Mutations in a nanobody designed against a halobacterial output domain-containing protein

The target was the Halobacterial output domain-containing protein from Natrarchaeobaculum sulfurireducens.

Target sequence: MTDETTHPESEPFWLPAGETSQPVTETLHVQFDSETDDLVVTIVEAVATVTDQETLEMEPLFDTIDGSALNELVQSAQDRNQPVEVSFSYQECRITASSSGAVLVEPPDD

Starting nanobody (numbered sequentially, like the target): DVQLVESGGGLVQPGGSLRLSCAASESILSLRNVAWYRQGPGEQRELVAVISIRNMPIYADSVKGRFTISRDNAKNMVYLLMSNLRPEDTAVYYCNRNRNAPWGQGTQVTVSS

This is the structural model for those sequences.
């Protein structure tokens, strides 16, 4: 009788509302402050936000990449003023973490 | 449901600034994310910026460095401060919890001489 179980499908924030036939892809930018922010947390929360997921329901980042090693590399590069970017795929997003303090998230284009 | 109402649009010259407001009918803490979208004349609605419940701002590359999204949980407000506006920023701006929730009326921003 009722459709109380209606599940409005959450769409990623990066797609135009109501568009299903011609996806528009845009690179999303998150700035992190190495003094106050954890890089792994920043990446996971950014992806969760972009994909409209709860972080507890996502695969741990460690299943994709060693987050401690990533953080150490980026921090070492920052300490040396060396521009370094590391790119990988996580939750079907393309992630680029930069020693400049930027995390770029490219949502899936499927 | 929490209703979100946009305001603060107007006519501004290129290079100018404008602050949009998104007022929530209830506590904004009941929403995980609040986002600003825009739709220009004859264009599809596109994401501009998102602010998460943990106060993490995320921007489309086209507005990074020019726009600032923020939230004030005590006032149940989300803001979009737009600086260095360009004619291509002309659009109706909407705030929403995600792209599936009902849309408000939006607020018109026109960047023109």

All structures and outcomes here came from computation, not from measurement.

(1) Ala35Asp and Met56Thr were introduced into the starting binder. Ala35 (CDR1) had no steady contact, while Met56 (CDR2) lay against target Val30, Thr42, Glu45 and Ala46. With both in place, predicted binding was far worse. No reliable pose emerged. Threonine may have been too short for this patch, and aspartate may have suited the acidic target poorly.

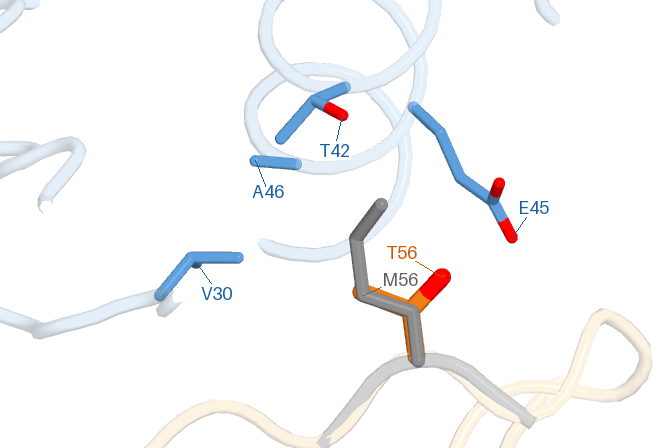
Met56Thr overlaid on the earlier pose near target Val30, Thr42, Glu45 and Ala46, with the old side chain gray, the new orange and target residues blue. Throughout, dashed lines are the polar contacts of just the one model drawn; the description keeps to bonds found in a majority of the models.

(2) Met56Ile was paired with Tyr59Arg. Met56 covered the patch just described, and Tyr59 (CDR2) shared a backbone hydrogen bond with target His29. The mutant was expected to fall short of the starting design. Its placement was uncertain. Isoleucine, like threonine, branches next to the backbone and may have fitted awkwardly, although arginine could equally have been responsible.

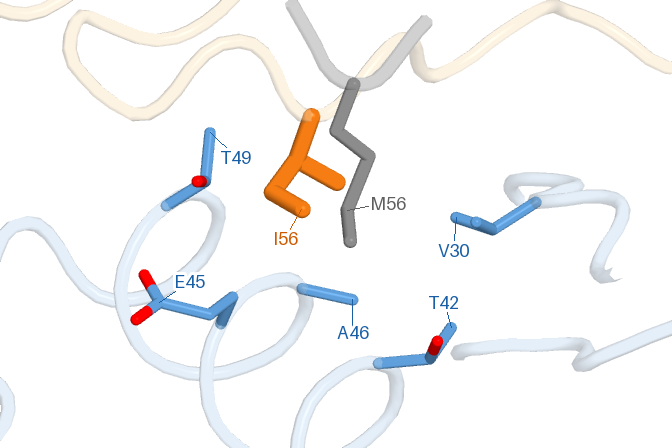
Met56Ile beside target Val30, Thr42, Glu45, Ala46 and Thr49.

(3) Met56Leu was combined with Arg99Tyr. Besides the Met56 patch, this involved Arg99 (CDR3), which contacted target Glu11, Phe13 and Leu15 through Ala17 and hydrogen-bonded to the backbone of Pro12, Phe13 and Leu15. Given these mutations, the binder was predicted to bind better, and it became the working design. In a shifted pose, Leu56 retained target Val30, Glu45 and Ala46, Tyr99 met Pro23, and binder Asn33 gained a hydrogen bond to target Asp52. Leucine plausibly preserved the nonpolar cover while CDR3 resettled, but neither mutation could be credited alone.

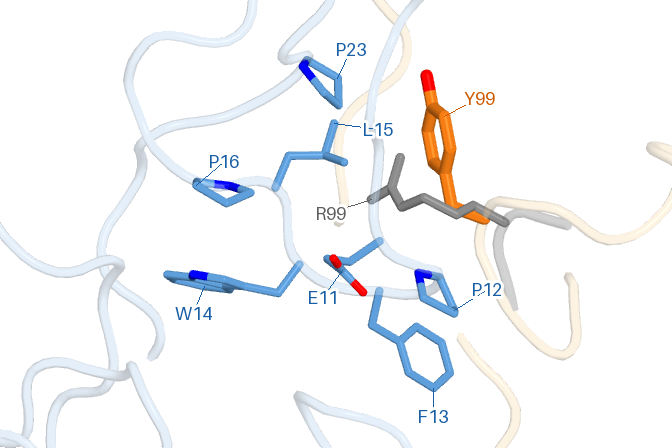
Arg99Tyr with target Glu11 through Pro16 and Pro23.

(4) Tyr59Trp and Arg97Glu changed the residue paired with target His29 and a CDR3 residue without steady contacts. The modelled complex was much less stable than that of the working design. No dependable pose was found. Tryptophan may have crowded the paired strands, and the charge reversal may have added repulsion.

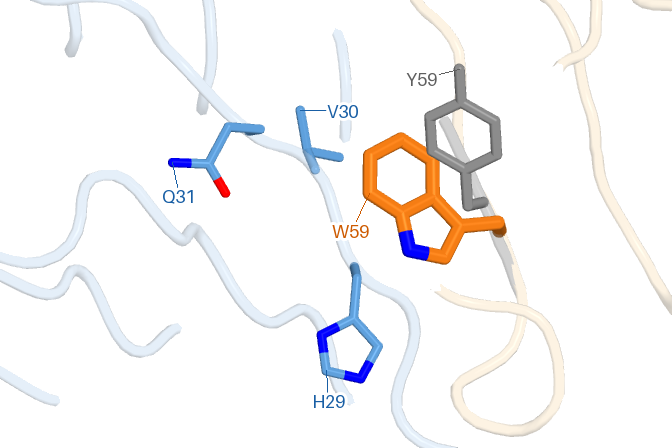
Tyr59Trp beside target His29, Val30 and Gln31.

(5) Leu56Thr and Arg97Ile replaced the leucine on target Val30, Glu45 and Ala46 and the unengaged arginine. With these substitutions, computed binding was much poorer. The binder found no clear position. This second setback involving Thr56 suggested a need for a longer nonpolar side chain, though threonine was never tested alone.

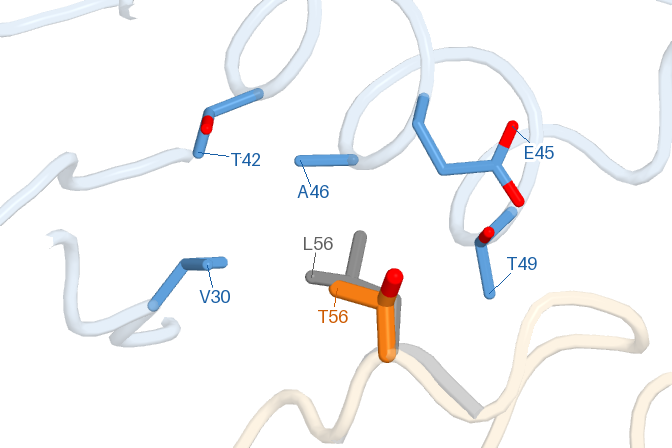
Leu56Thr overlaid on the earlier pose near target Val30, Glu45 and Ala46.

(6) Tyr59Lys and Arg97His again altered the backbone partner of target His29 and the free arginine. The mutant was expected to fall well below the working design. Its pose was unresolved. Lysine can form the same backbone bond, so lost contacts offered no obvious explanation.

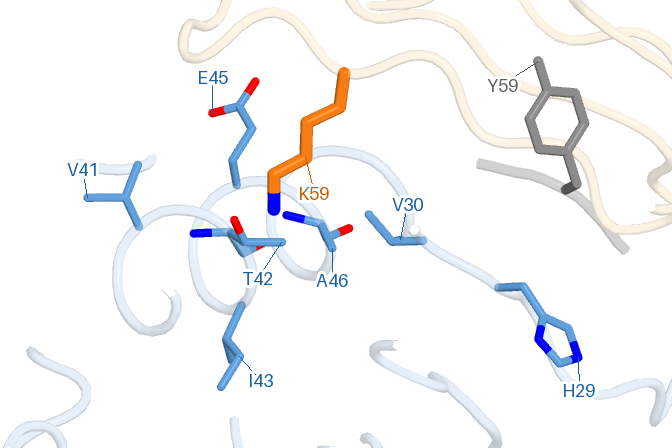
Tyr59Lys overlaid on the earlier pose near target His29 and Val30.

(7) Asn33Asp was paired with Tyr99Val. Asn33 (CDR1) touched target Thr49 and hydrogen-bonded to its backbone and to Asp52, while Tyr99 rested on Pro23. So altered, the binder was predicted to bind far more weakly. No convincing arrangement resulted. Aspartate lacks the hydrogen-bond donor of asparagine and would have placed a negative charge beside target Asp52, a plausible cause.

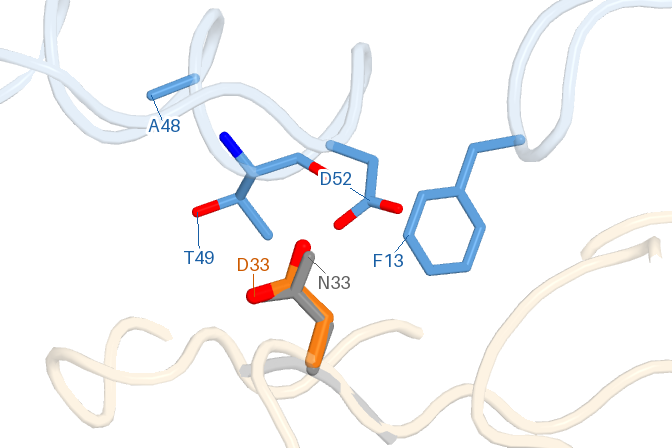
Asn33Asp overlaid on the earlier pose near target Thr49 and Asp52.

(8) Ser52Thr accompanied Tyr59Ser. Binder Ser52 (CDR2) hydrogen-bonded to target Glu45 and touched Thr49, and Tyr59 paired with His29. The predicted complex lost much of its stability. Both hydrogen bonds survived, but Thr52 did not touch target Thr49, and binder Arg32 lost its contacts with target Asp52. The added methyl group or the missing ring may have altered how CDR2 sat.

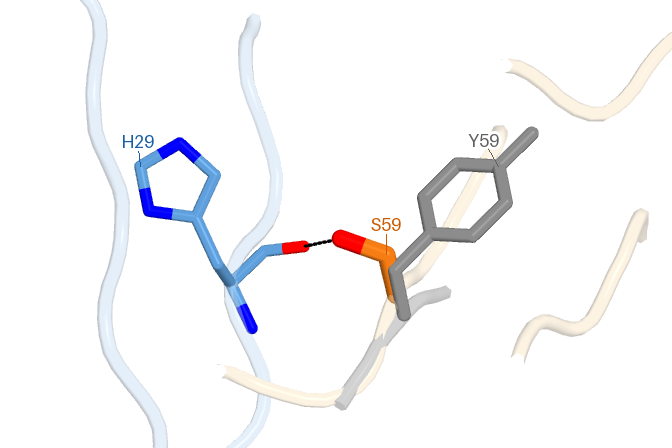
Tyr59Ser beside target His29.

(9) Pro57Tyr and Ile58Arg changed adjacent CDR2 residues. Pro57 grazed target His29 and Val30, whereas Ile58 nestled among Leu28, Val30, Ala46, Thr49 and Val50. With this pair in place, modelled binding was far worse. No pose could be trusted. Arginine probably forced a charge into the largely hydrophobic groove between the target's strand and helix, although tyrosine may also have interfered.

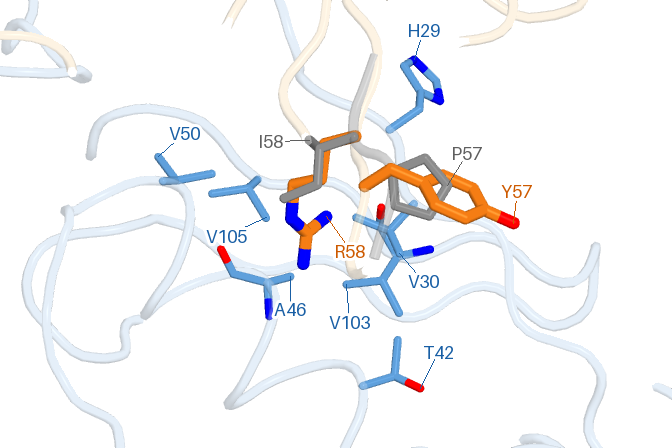
Ile58Arg and Pro57Tyr overlaid on the earlier pose near target His29, Val30, Ala46 and Val50.

(10) Arg32Leu and Arg97Ser removed two positive charges. Arg32 (CDR1) formed salt bridges with target Asp52 and Glu54, while Arg97 had no lasting partner. The mutant was expected to trail the working design by a wide margin. Its placement was unreliable. Leucine could not replace the salt bridges, which may have helped hold the pose at this stage.

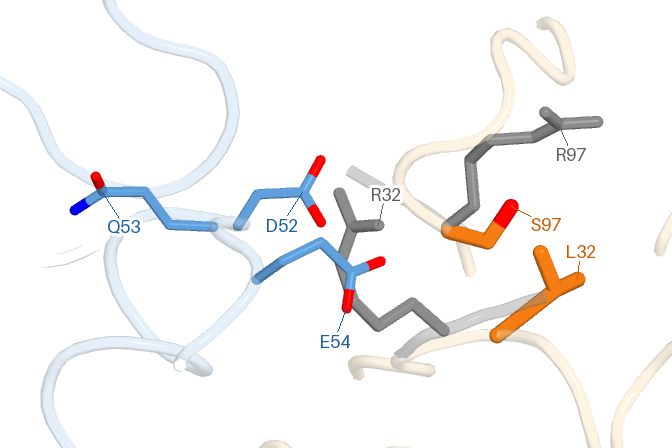
Arg32Leu and Arg97Ser overlaid on the earlier pose near target Asp52, Gln53 and Glu54.

(11) Arg32His and Asn33Ala altered both CDR1 residues bonded to target Asp52, which also engaged Glu54 and Thr49, respectively. Given these changes, the binder was predicted to bind much less well. It adopted no definite pose. Histidine is shorter than arginine and mostly neutral, and the alanine side chain cannot hydrogen-bond, so this polar attachment was probably lost.

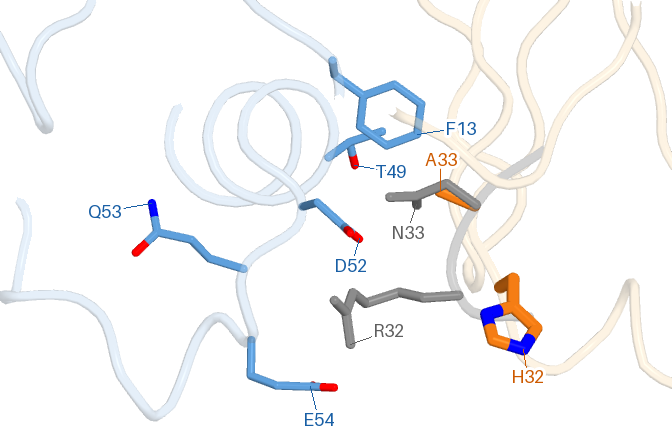
Arg32His and Asn33Ala overlaid on the earlier pose near target Thr49, Asp52 and Glu54.

(12) Pro57Thr and Asn100Pro replaced residues that only brushed the target, Pro57 at His29 and Val30, and Asn100 (CDR3) at Glu11. The complex was predicted to be more stable, and this mutant became the working design. The pose shifted, Thr57 formed a backbone hydrogen bond with target Gln31, and Pro100 made no steady contact. Binder Asp61 also moved away from the like charge of target Glu26. Unlike proline, threonine has a backbone NH, which may have helped extend the strand pairing, though the two mutations were not separated.

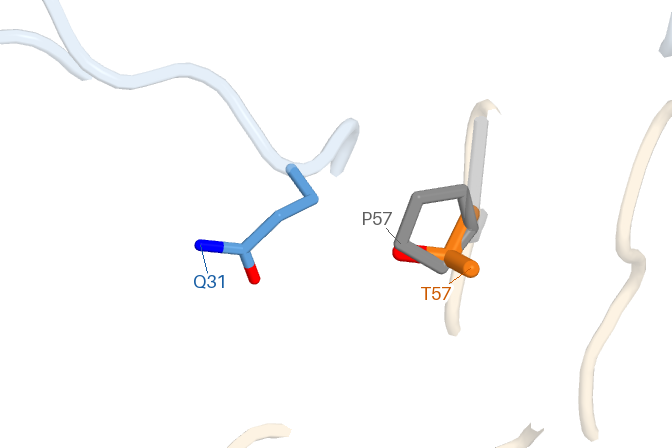
Pro57Thr beside target Gln31.

(13) Asn33Phe was combined with Leu56Ser. Asn33 now touched target Phe13 and Thr49 and bonded to Asp52, while Leu56 still covered Val30, Glu45 and Ala46. With both substituted, computed binding was far poorer. The binder docked differently, with Phe33 on target Glu26, Thr27, Leu28 and Val50, and Ser56 at Thr49 and Asp52. Exchanging polar and nonpolar character at these sites seemingly undermined the earlier arrangement.

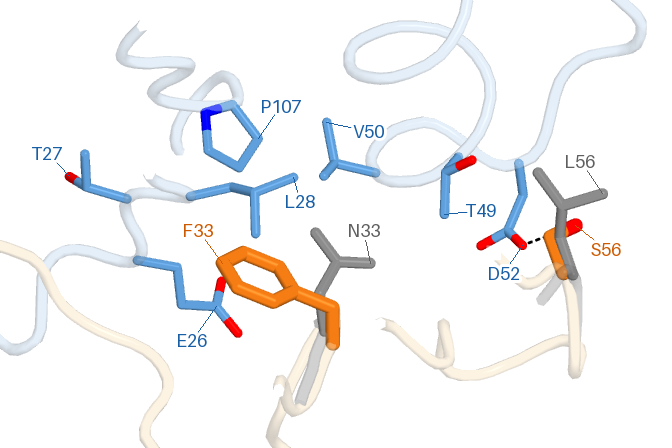
Asn33Phe and Leu56Ser, with the old binder overlaid on the new pose, near target Glu26 through Leu28, Thr49, Val50 and Asp52.

(14) Arg97Met and Tyr99Ile changed CDR3, where Arg97 skimmed target Phe13 and Tyr99 now lay on Ala17. The mutant was expected to surpass the working design, and it took that role. In a shifted pose, Met97 formed a backbone hydrogen bond with target Gly18, while Ile99 barely reached Gly18 and Glu19. Binder framework residue Tyr37 gained target Ala17 and Gln22, and binder Leu47 gained Leu15. Together the mutations may have let this target segment settle against the framework, outweighing the loss of both Arg32 salt bridges.

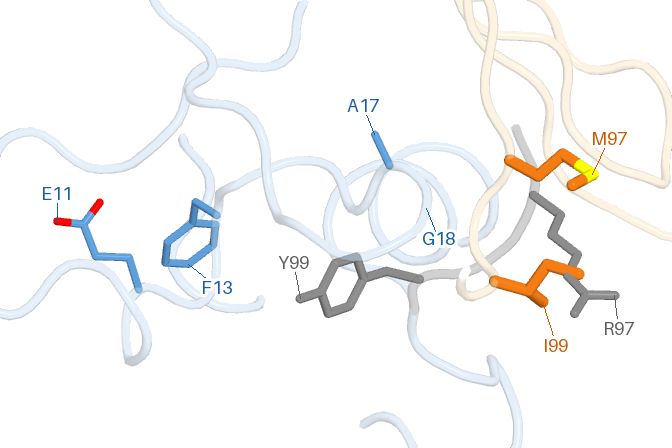
Tyr99Ile and Arg97Met with target Glu11, Phe13, Ala17 and Gly18.

(15) Leu56Phe and Ile99Asn replaced the leucine on target Val30, Glu45 and Ala46 and the isoleucine at the edge of Gly18 and Glu19. So modified, the binder was predicted to bind far worse. Phe56 added target Thr42, but the pose moved, Asn99 lay loosely by target Pro8 and Glu9, and the newly gained framework contacts disappeared. That loss probably mattered more than the extra aromatic packing.

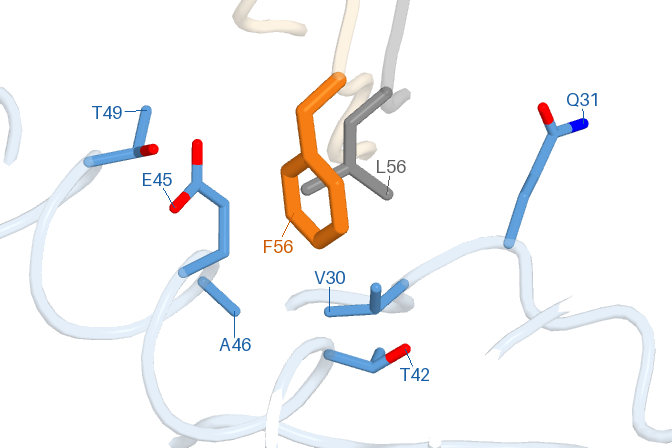
Leu56Phe against target Val30, Thr42, Glu45 and Ala46.

(16) Leu56Phe and Ile58Ala changed both side chains touching target Val30 and Ala46, with Ile58 also reaching Leu28 and Thr49. The modelled complex was far less stable. No credible pose remained. Alanine presumably left the groove underfilled, and a larger neighbour did not compensate.

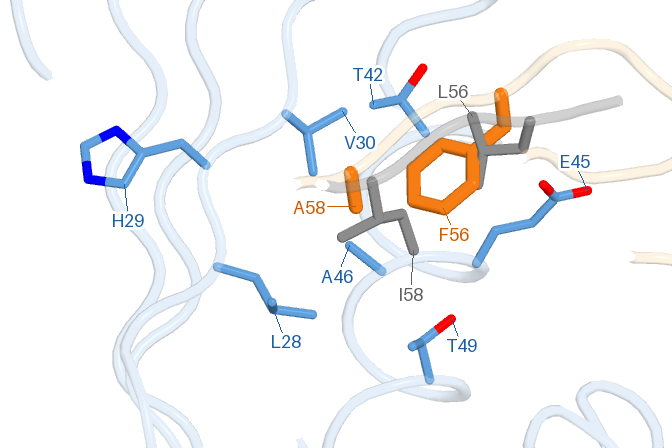
Leu56Phe and Ile58Ala near target Leu28, Val30, Ala46 and Thr49.

(17) Ile58Met and Pro100Ser replaced the groove-filling isoleucine and a proline in slight contact with target Gly18 and Glu19. With these in place, predicted binding was worse. Met58 kept the groove contacts and added target Val50, while Ser100 had no steady partner. The pose shifted, and binder Tyr37 and Leu47 lost target Ala17, Gln22 and Leu15. Either more flexible residue could have loosened the fit.

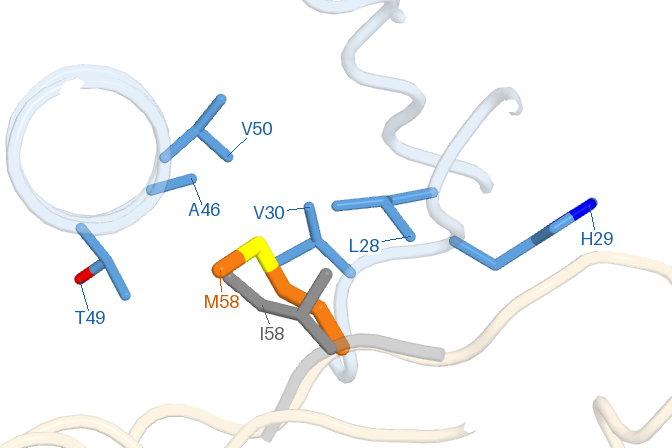
Ile58Met among target Leu28, Val30, Ala46, Thr49 and Val50.

(18) Arg54Asn was paired with Pro100Trp. Arg54 (CDR2) formed a salt bridge with target Glu45, and Pro100 bordered Gly18 and Glu19. The mutant was expected to fall far short of the working design. Its position was ill defined. Asparagine gave up the charge pairing, and tryptophan may have crowded the target loop.

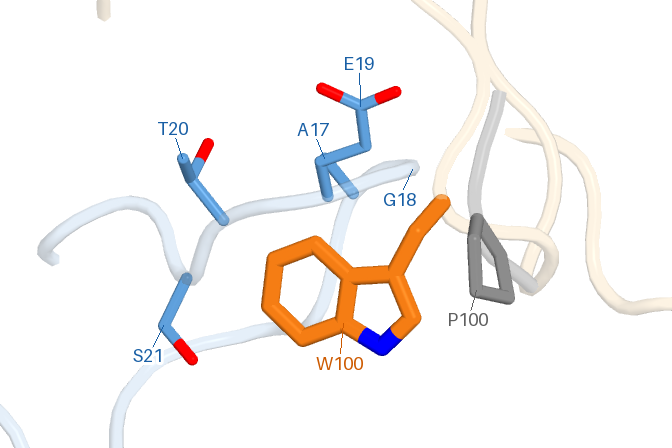
Pro100Trp overlaid on the earlier pose near target Ala17 through Ser21.

(19) Leu56Ile accompanied Pro102Gln. Leu56 covered target Val30, Glu45 and Ala46, and Pro102 (CDR3) lightly touched Glu19. Given both mutations, the binder was predicted to bind much worse. Ile56 no longer reached target Val30, and Gln102 made no steady contact. Binder Tyr37, Ser62 and Asn96 lost target Gln22, Glu26 and Ala17, respectively. Isoleucine's earlier branch point may have shortened its reach, while losing proline may have relaxed CDR3.

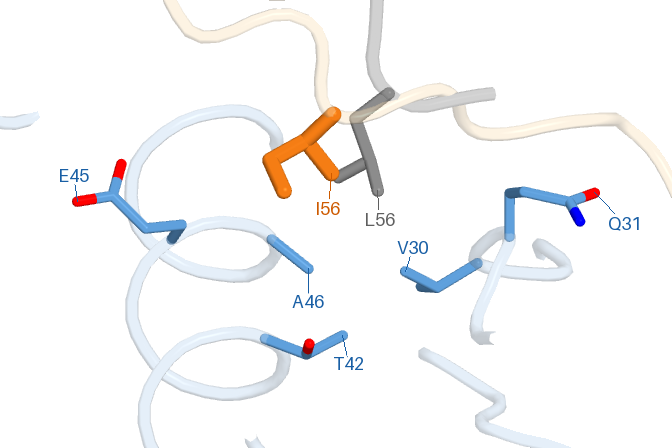
Leu56Ile near target Val30, Glu45 and Ala46.

Mutant 14 was the best design overall, with a confidently modelled interface and far better predicted binding than the start. It carried Met56Leu, Pro57Thr, Arg97Met, Arg99Ile and Asn100Pro.

Final sequence: DVQLVESGGGLVQPGGSLRLSCAASESILSLRNVAWYRQGPGEQRELVAVISIRNLTIYADSVKGRFTISRDNAKNMVYLLMSNLRPEDTAVYYCNMNIPAPWGQGTQVTVSS

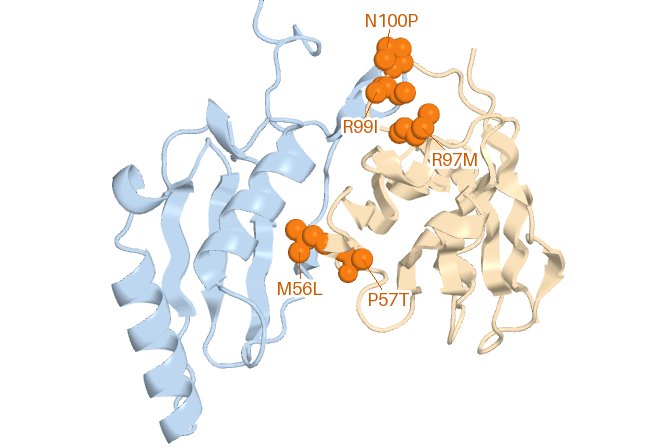
The final complex, with the target pale blue, the binder pale orange and side chains differing from the start as orange spheres.

Because mutations came in pairs, preferences at single positions remained inferences. The predictions favored a binder that filled the groove formed by target Leu28, Val30, Ala46 and Thr49 with aliphatic side chains, leucine at 56 and isoleucine at 58. Beside it, binder Thr57, Tyr59 and Asp61 paired through their backbones with target Gln31, His29 and Thr27, and positively charged Arg54 met target Glu45. A second surface, binder Tyr37, Leu47, Asn96 and Trp103, offered mainly aromatic and nonpolar packing to target Leu15, Ala17 and Gln22, while the Met97 backbone bonded to target Gly18.

The predictions disfavored mutants with small, β-branched or aromatic residues at 56, a charged or small residue at 58, replacements for Tyr59, or added negative charge. Once the second surface had formed, they also favored keeping Pro100 and Pro102, and extra contacts in the groove did not make up for disturbing that surface.